Biochemist: The target is an excisionase from Bacillota, or possibly one domain of it.

Target sequence: MAKSIEDLSTKFLLTFEESSIYFGIGKNKLRNMANYSNTPPDWVVHNGNKTLIKRVLLEKYLLNAETI

Starting antibody Fv: VH: EVQLVQSGAEVKKPGSSVKVSCKASGYTFRSYLISWVRQAPGQGLEWMGEILPIIDTPYYAQKFQGRVTITADESTSTAYMELSSLRSEDTAVYYCARRPFFFGGDPTYWGQGTLVTVSS VL: NFMLTQPHSVSESPGKTVTISCTRSSGSILTSPIQWYQQRPGSAPTTVIYRSSIRPSGVPDRFSGSIDSSSNSASLTISGLKTEDEADYYCQSDDLDTDAVVFGGGTKLTVL

Backbone model:
Amino acid sequence: MAKSIEDLSTKFLLTFEESSIYFGIGKNKLRNMANYSNTPPDWVVHNGNKTLIKRVLLEKYLLNAETI
Amino acid sequence: EVQLVQSGAEVKKPGSSVKVSCKASGYTFRSYLISWVRQAPGQGLEWMGEILPIIDTPYYAQKFQGRVTITADESTSTAYMELSSLRSEDTAVYYCARRPFFFGGDPTYWGQGTLVTVSS
Amino acid sequence: NFMLTQPHSVSESPGKTVTISCTRSSGSILTSPIQWYQQRPGSAPTTVIYRSSIRPSGVPDRFSGSIDSSSNSASLTISGLKTEDEADYYCQSDDLDTDAVVFGGGTKLTVL
């Protein structure tokens, strides 16, 4: 079941699927963006076996990437 | 201003390859998708694949997997699409398009198109 | 994987209003934004709506985009039709699961 953007805008941490919907980024592109460097970006969090996205930090990163 | 300028029209024989270039200007090349879309005469738009230059990983439509190669050169702000094993059905106008990486980005901008004619 | 279905053609008189539909076959149309492109004969496409309802700079305000979640469809509405609006119109969305770009089949608008 797809989650609404409104529901996701209140969450601090998002899954890859939730981030994909919230930001409109394909899942494979988002995973590649999170993993292409040896140093994880600051918007990526590992919680046990799960990888989560800090919504606000990814938002800031996308806005600061100049013209993304 | 955003501009995408494509290489000129080409006439190719069946079985050969074509490589179309798309030179970008007016924006941060590495941060936007370059998508390749073709249009056969009298037909609709058909997505072939795309690349985000900073990650340098292409994403292909299943139909073209194995025949298409999409690359980007950050030093010249130029993307390329190469289609191999050409057939007459590949006769089309080939477009590059700059797409935002995420839904909150700017609108799509299109190149002028490159006619590729495949004939014997 | 989903399809976007558009009517093959629509026609209307100058000064009137036309609506072009774009129906998503599976999954919610709310999952990914809808873009609308105008393609005049012999020309490259241009964006008239992005993010489902936003006009790029330079696009007349008589162009508008909307979503109807109950019918799982997007619509492009053009009011005050002009003969220069005669073109092919394509909707487009993204399949976020496969990273594929999906185009509708296109709609030929005739202004009579």

What is the site like?

Structural biologist: Numbering each chain sequentially, it centres on the target's Gly24–Ile25–Gly26 loop, with Tyr22 and Phe23 in the preceding helix and Lys27, Asn28 and Lys29 in the following one. I mark antibody residues VH or VL; the rest are the target's. Every structure and outcome here is a computer prediction, with nothing measured at the bench.

Biochemist: Each round modifies the template, the best design so far. What does VL Asp99→Arg do?

Structural biologist: By the model, binding becomes much less likely. This CDR-L3 aspartate hydrogen-bonds to the backbone of Lys27, Asn28 and Lys29 and forms a salt bridge with Lys29. The variant cannot be placed reliably, but arginine presumably forfeits those bonds and brings positive charge towards the lysines.

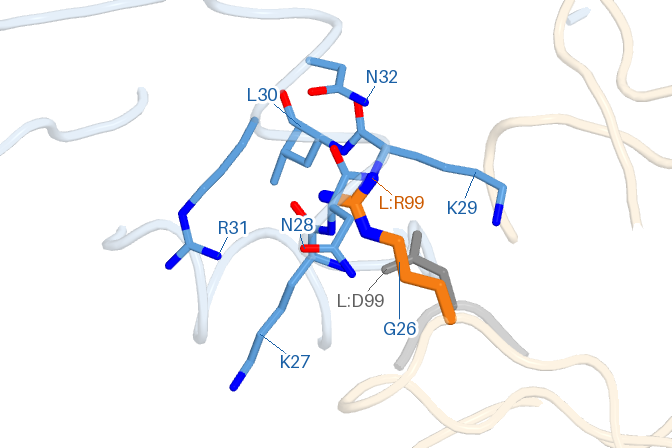
VL Asp99→Arg overlaid on the template's pose near Lys27, Asn28 and Lys29, with the old side chain gray, the new orange and target residues blue. Only one of the repeated predictions is pictured each time, with dashes for its possible hydrogen bonds; the discussion ignores those that don't recur across predictions.

Biochemist: And VH Tyr59→Ala with VH Phe102→Met?

Structural biologist: That pair is predicted less likely to bind. In CDR-H2, the tyrosine lies against Asn28 and Lys29 and hydrogen-bonds to Asn32; in CDR-H3, the phenylalanine meets Phe23, Ile25 and Leu62. Losing either ring could cost packing, though the variant's pose is uncertain.

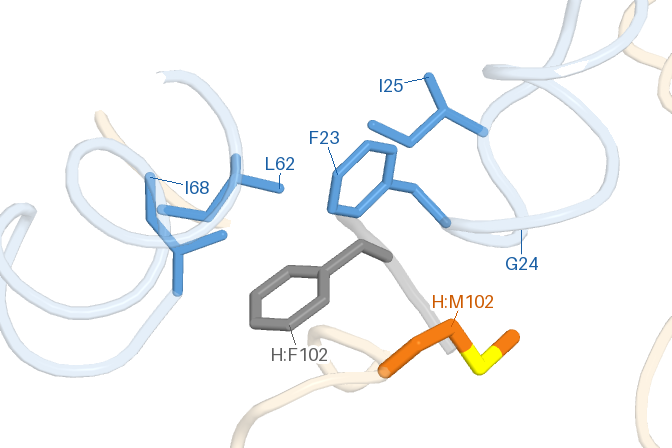
VH Phe102→Met overlaid on the template's pose, near Phe23, Ile25 and Leu62.

Biochemist: What about VH Phe103→Leu with VL Asp99→Leu?

Structural biologist: The model finds it far less likely to bind and settles on no clear arrangement. VH Phe103 normally touches Tyr22, Phe23 and Gly24, with a backbone hydrogen bond to Phe23. One leucine removes that ring and the other the aspartate's polar network, so either could be responsible.

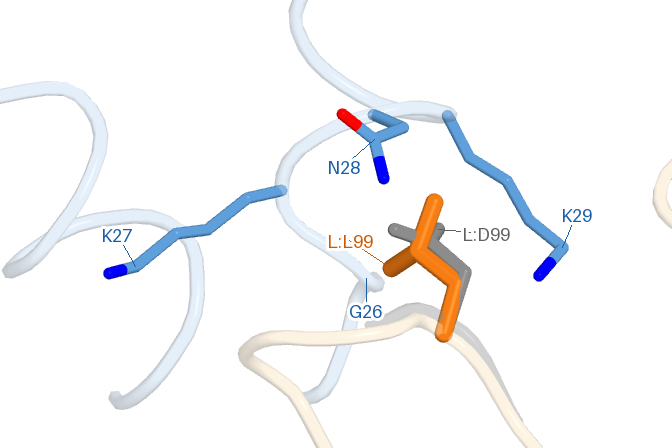
VL Asp99→Leu superimposed on the template's pose, beside Gly26 through Lys29.

Biochemist: How does VH Phe101→Leu fare?

Structural biologist: It is much more likely to bind, by the model, and becomes the template. Leucine keeps this CDR-H3 position's contacts with Ile25, Met33 and Leu62, while VH Ser31 gains Ala65 and VH Leu52 gains Met33. Perhaps the smaller hydrophobe lets neighbouring loops settle closer, even though VH Arg99 now approaches the similarly charged Lys29.

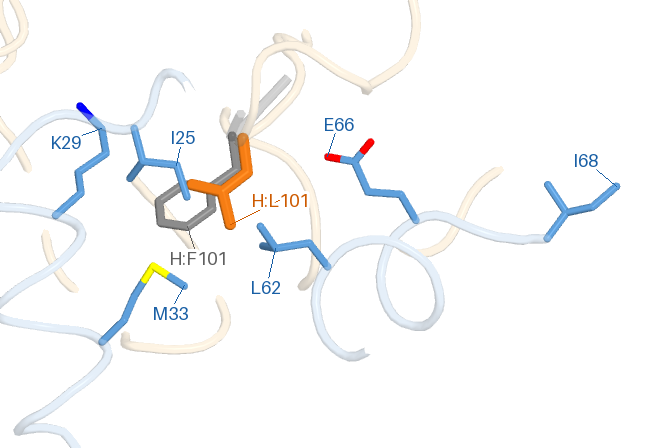
VH Phe101→Leu among Ile25, Met33 and Leu62.

Biochemist: What follows from VH Leu101→Met with VL Asp99→Ser?

Structural biologist: Predicted binding is far less likely, with no dependable pose. Methionine might fit Ile25 and Met33 differently, and serine cannot form the salt bridge to Lys29. Arginine, leucine and serine at VL 99 all accompany large losses, suggesting the carboxylate matters, although only arginine is tested alone.

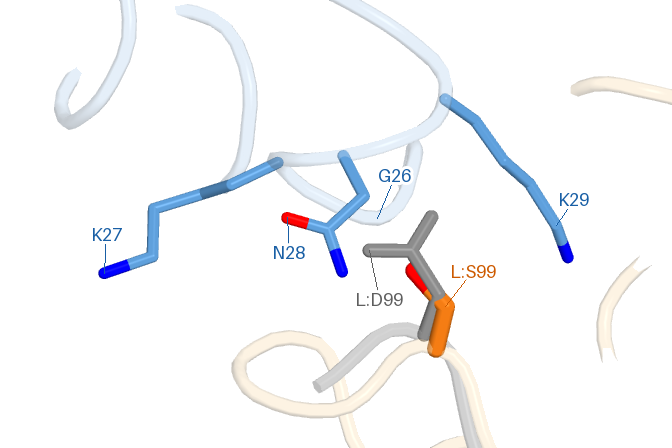
VL Asp99→Ser beside Lys27, Asn28 and Lys29.

Biochemist: And VH Tyr59→Trp with VL Leu96→Tyr?

Structural biologist: The modelled likelihood of binding drops sharply. Tryptophan rests against Asn28, Lys29 and Asn32 but loses the hydrogen bond to Asn32. The new CDR-L3 tyrosine keeps leucine's contacts from Gly24 to Lys27 and adds a hydrogen bond to Gly24's backbone, while VH Phe103 loses Tyr22. Extra bulk at either position may disturb the fit.

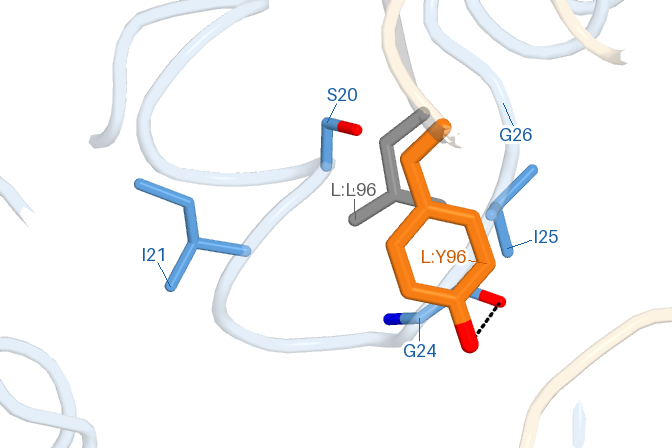
VL Leu96→Tyr against Gly24, Ile25 and Gly26.

Biochemist: What of VH Ser31→Met with VH Ile54→Val?

Structural biologist: The prediction is about the same, so the template stays. In CDR-H1, methionine gives up serine's hydrogen bond to the Ala65 backbone but still touches Ala65 and reaches Tyr61, possibly an even trade. Valine, like isoleucine, only grazes Tyr36 and Tyr61.

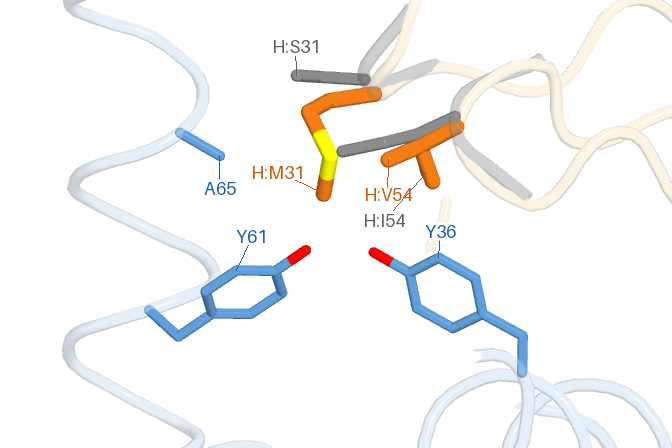
VH Ser31→Met and VH Ile54→Val with Tyr36, Tyr61 and Ala65.

Biochemist: What does VH Glu50→Asp do?

Structural biologist: It makes binding less likely in the model. This CDR-H2 acid keeps its salt bridge to Lys29 but no longer packs against it. VH Arg99 also ends up farther from that lysine, evidently without compensating. I infer that glutamate's length matters alongside its charge.

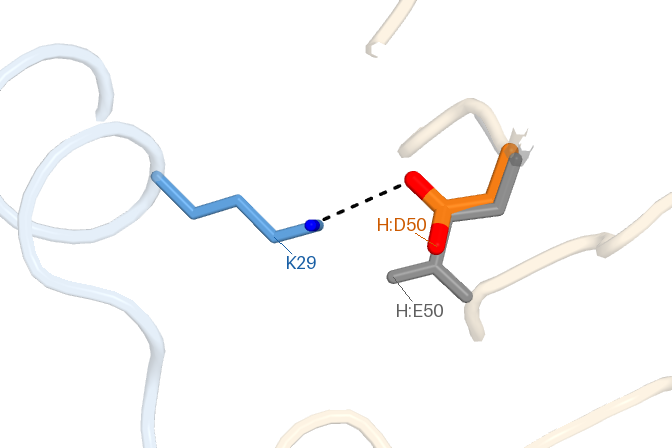
VH Glu50→Asp beside Lys29.

Biochemist: How about VH Ile54→Met with VL Pro33→Tyr?

Structural biologist: The model rates this more likely to bind, and both substitutions enter the template. The contacts don't explain why. Methionine still only brushes Tyr36 and Tyr61, and neither residue at VL 33, in CDR-L1, touches the target consistently. Meanwhile, VH Leu101 loses Leu62 and VH Phe103 loses Gly24.

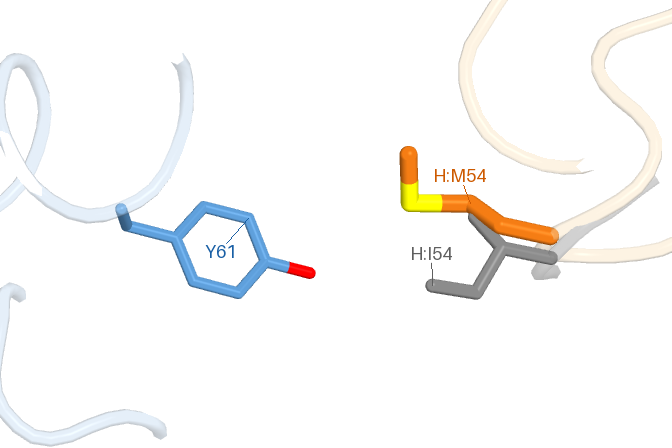
VH Ile54→Met near Tyr61.

Biochemist: And VL Ala100→Ser?

Structural biologist: Binding is predicted about as likely as before, and alanine stays. Neither side chain holds a target contact, which may explain the tolerance. Elsewhere, VH Met54 gains a backbone hydrogen bond to Tyr36 and VH Arg99 separates from Lys29, without evident benefit.

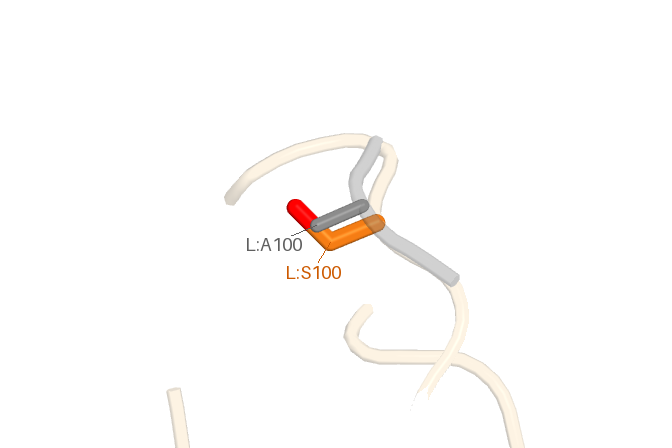
VL Ala100→Ser, with no target residue near enough to draw.

Biochemist: What happens with VH Ser31→Ala and VH Gly105→Gln?

Structural biologist: Together they make binding more likely, by the model, and both carry forward. Alanine loses the hydrogen bond to Ala65 but nestles against Ala65 and Glu66. Glycine in CDR-H3 hardly reaches Glu66, whereas glutamine's long amide side chain lies against it and hydrogen-bonds to it. VH Thr28 also gains Glu66, VH Phe103 gains Glu59 and VL Tyr33 gains Ile5, while VH Phe102 loses Glu66 and VL Leu96 loses Ile25. Fuller engagement of Glu66 plausibly helps, but neither substitution can take sole credit.

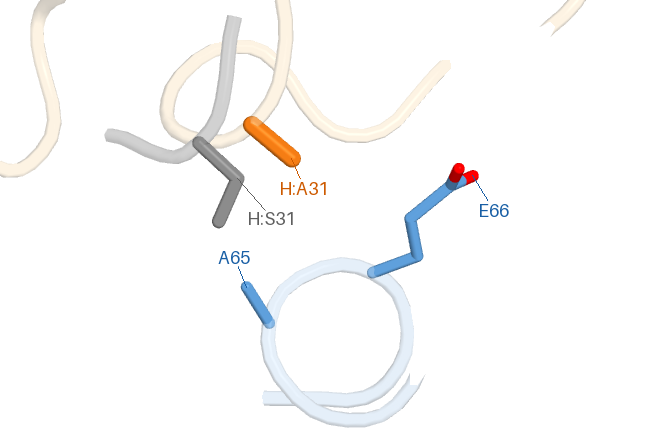
VH Ser31→Ala beside Ala65 and Glu66.

Biochemist: And VH Phe103→His with VL Thr31→Ile?

Structural biologist: The model sees little difference, so neither is kept. Histidine retains the packing and backbone bond with Phe23, and exchanges packing on Tyr22 and Glu59 for a hydrogen bond to Tyr22's backbone. Isoleucine rests on Ile21, which threonine only skims, while VL Leu96 loses Gly26. These shifts may balance.

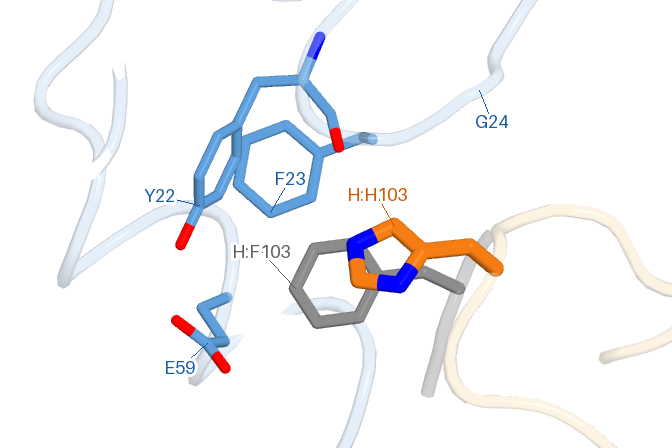
VH Phe103→His with Tyr22, Phe23, Gly24 and Glu59.

Biochemist: What about VH Phe102→Pro with VH Gln105→Gly?

Structural biologist: That variant is computed to be much less likely to bind, and its placement is unreliable. Proline removes the ring contacting Phe23, Ile25, Leu62 and Leu63 and constrains the backbone; glycine removes the side chain bonded to Glu66. Earlier templates dock with that glycine, so I suspect proline, but this round cannot separate them.

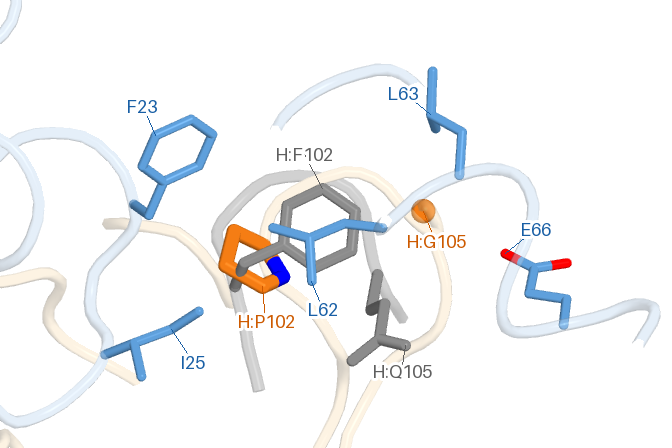
VH Phe102→Pro and VH Gln105→Gly near Phe23, Ile25, Leu62, Leu63 and Glu66.

Biochemist: How does VH Thr57→Ile do alongside VL Thr31→Ile?

Structural biologist: The predicted chance of binding holds level, and the template stands. Glancing contacts become packing, on Asn32 and Ile21 respectively. However, VH Phe103 loses Glu59, VL Tyr33 loses Ile5 and VL Leu96 loses Gly26, so the isoleucines may merely redistribute contact.

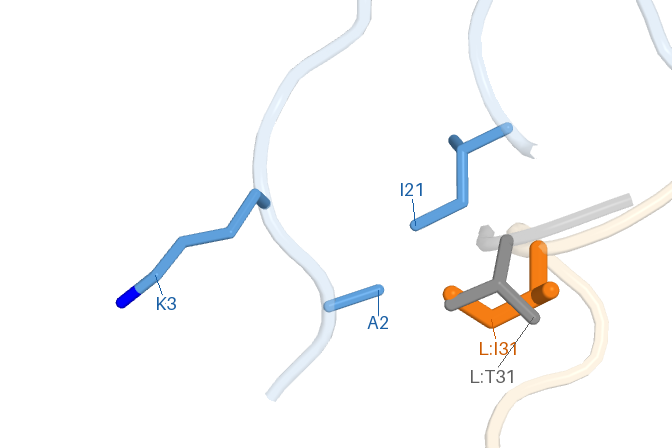
VL Thr31→Ile near Ala2, Lys3 and Ile21.

Biochemist: And VH Phe103→His with VL Leu30→Gly?

Structural biologist: It is about equally likely to bind in the model, and is not adopted. Histidine again hydrogen-bonds to the Tyr22 and Phe23 backbones, here packing on both residues but not Glu59. Glycine loses only leucine's faint touch on Ile5. Both histidine variants suggest VH 103 accepts a polar ring.

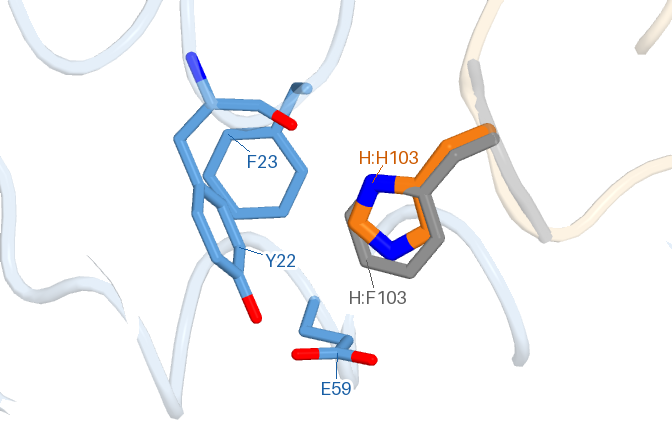
VH Phe103→His beside Tyr22, Phe23 and Glu59.

Biochemist: What comes of VH Ile55→Thr with VL Tyr33→Phe?

Structural biologist: The prediction scarcely moves, leaving the template unchanged. Threonine in CDR-H2 keeps Met33 and Tyr36 but drops Asn32, and VL Leu96 loses Gly24. Phenylalanine meets Ile5 as tyrosine does, so the hydroxyl seems dispensable.

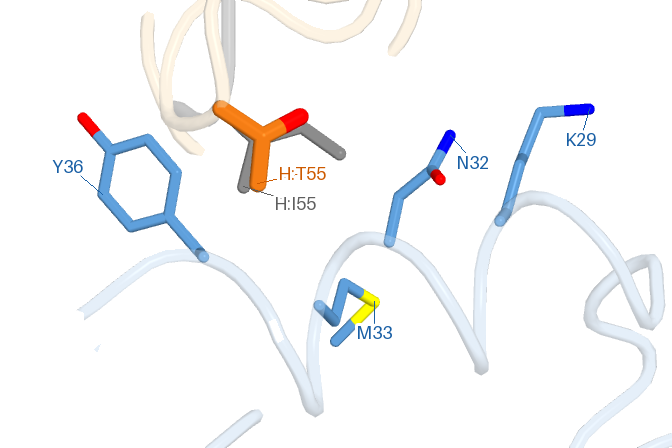
VH Ile55→Thr near Asn32, Met33 and Tyr36.

Biochemist: Which design comes out best overall?

Structural biologist: The one carrying VH Ser31→Ala, VH Ile54→Met, VH Phe101→Leu, VH Gly105→Gln and VL Pro33→Tyr. Its interface is confidently modelled, and it is predicted far more likely to bind than the start.

Its sequence: VH: EVQLVQSGAEVKKPGSSVKVSCKASGYTFRAYLISWVRQAPGQGLEWMGEILPMIDTPYYAQKFQGRVTITADESTSTAYMELSSLRSEDTAVYYCARRPLFFGQDPTYWGQGTLVTVSS VL: NFMLTQPHSVSESPGKTVTISCTRSSGSILTSYIQWYQQRPGSAPTTVIYRSSIRPSGVPDRFSGSIDSSSNSASLTISGLKTEDEADYYCQSDDLDTDAVVFGGGTKLTVL

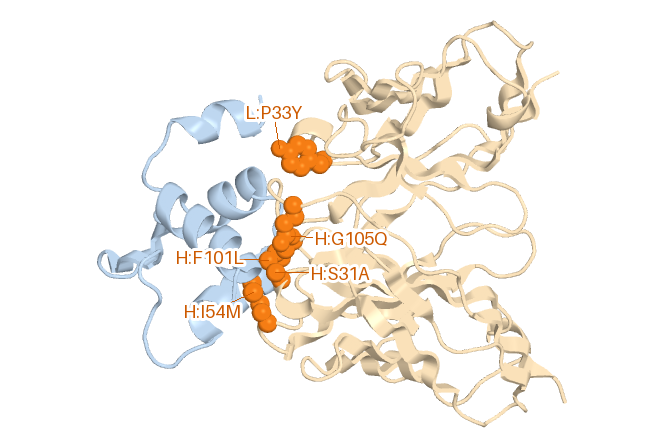
The whole final complex, target pale blue and binder pale orange, with side chains that differ from the start as orange spheres.

Biochemist: So what does this target want from a binder?

Structural biologist: The predictions favor acids facing its lysines: VL Asp99 against Lys29 and the adjoining backbone, VH Glu50 reaching along Lys29, and VL Asp97, never varied, pairing with Lys27. The hydrophobic surface around Phe23, Ile25 and Met33 suits leucine over phenylalanine at VH 101, phenylalanine at VH 102, and phenylalanine or histidine at VH 103. VH Tyr59 supplies a hydrogen bond to Asn32, and VL Leu96 covers the glycine-rich loop.

At the edges, the model favors VH Ala31 with VH Gln105 around Glu66, and VH Met54 with VL Tyr33, each supported only as a pair. It argues against replacing VL Asp99 or shortening VH Glu50 and, from combined substitutions, against removing the rings at VH 59 and VH 102 or enlarging VH 59 and VL 96 together.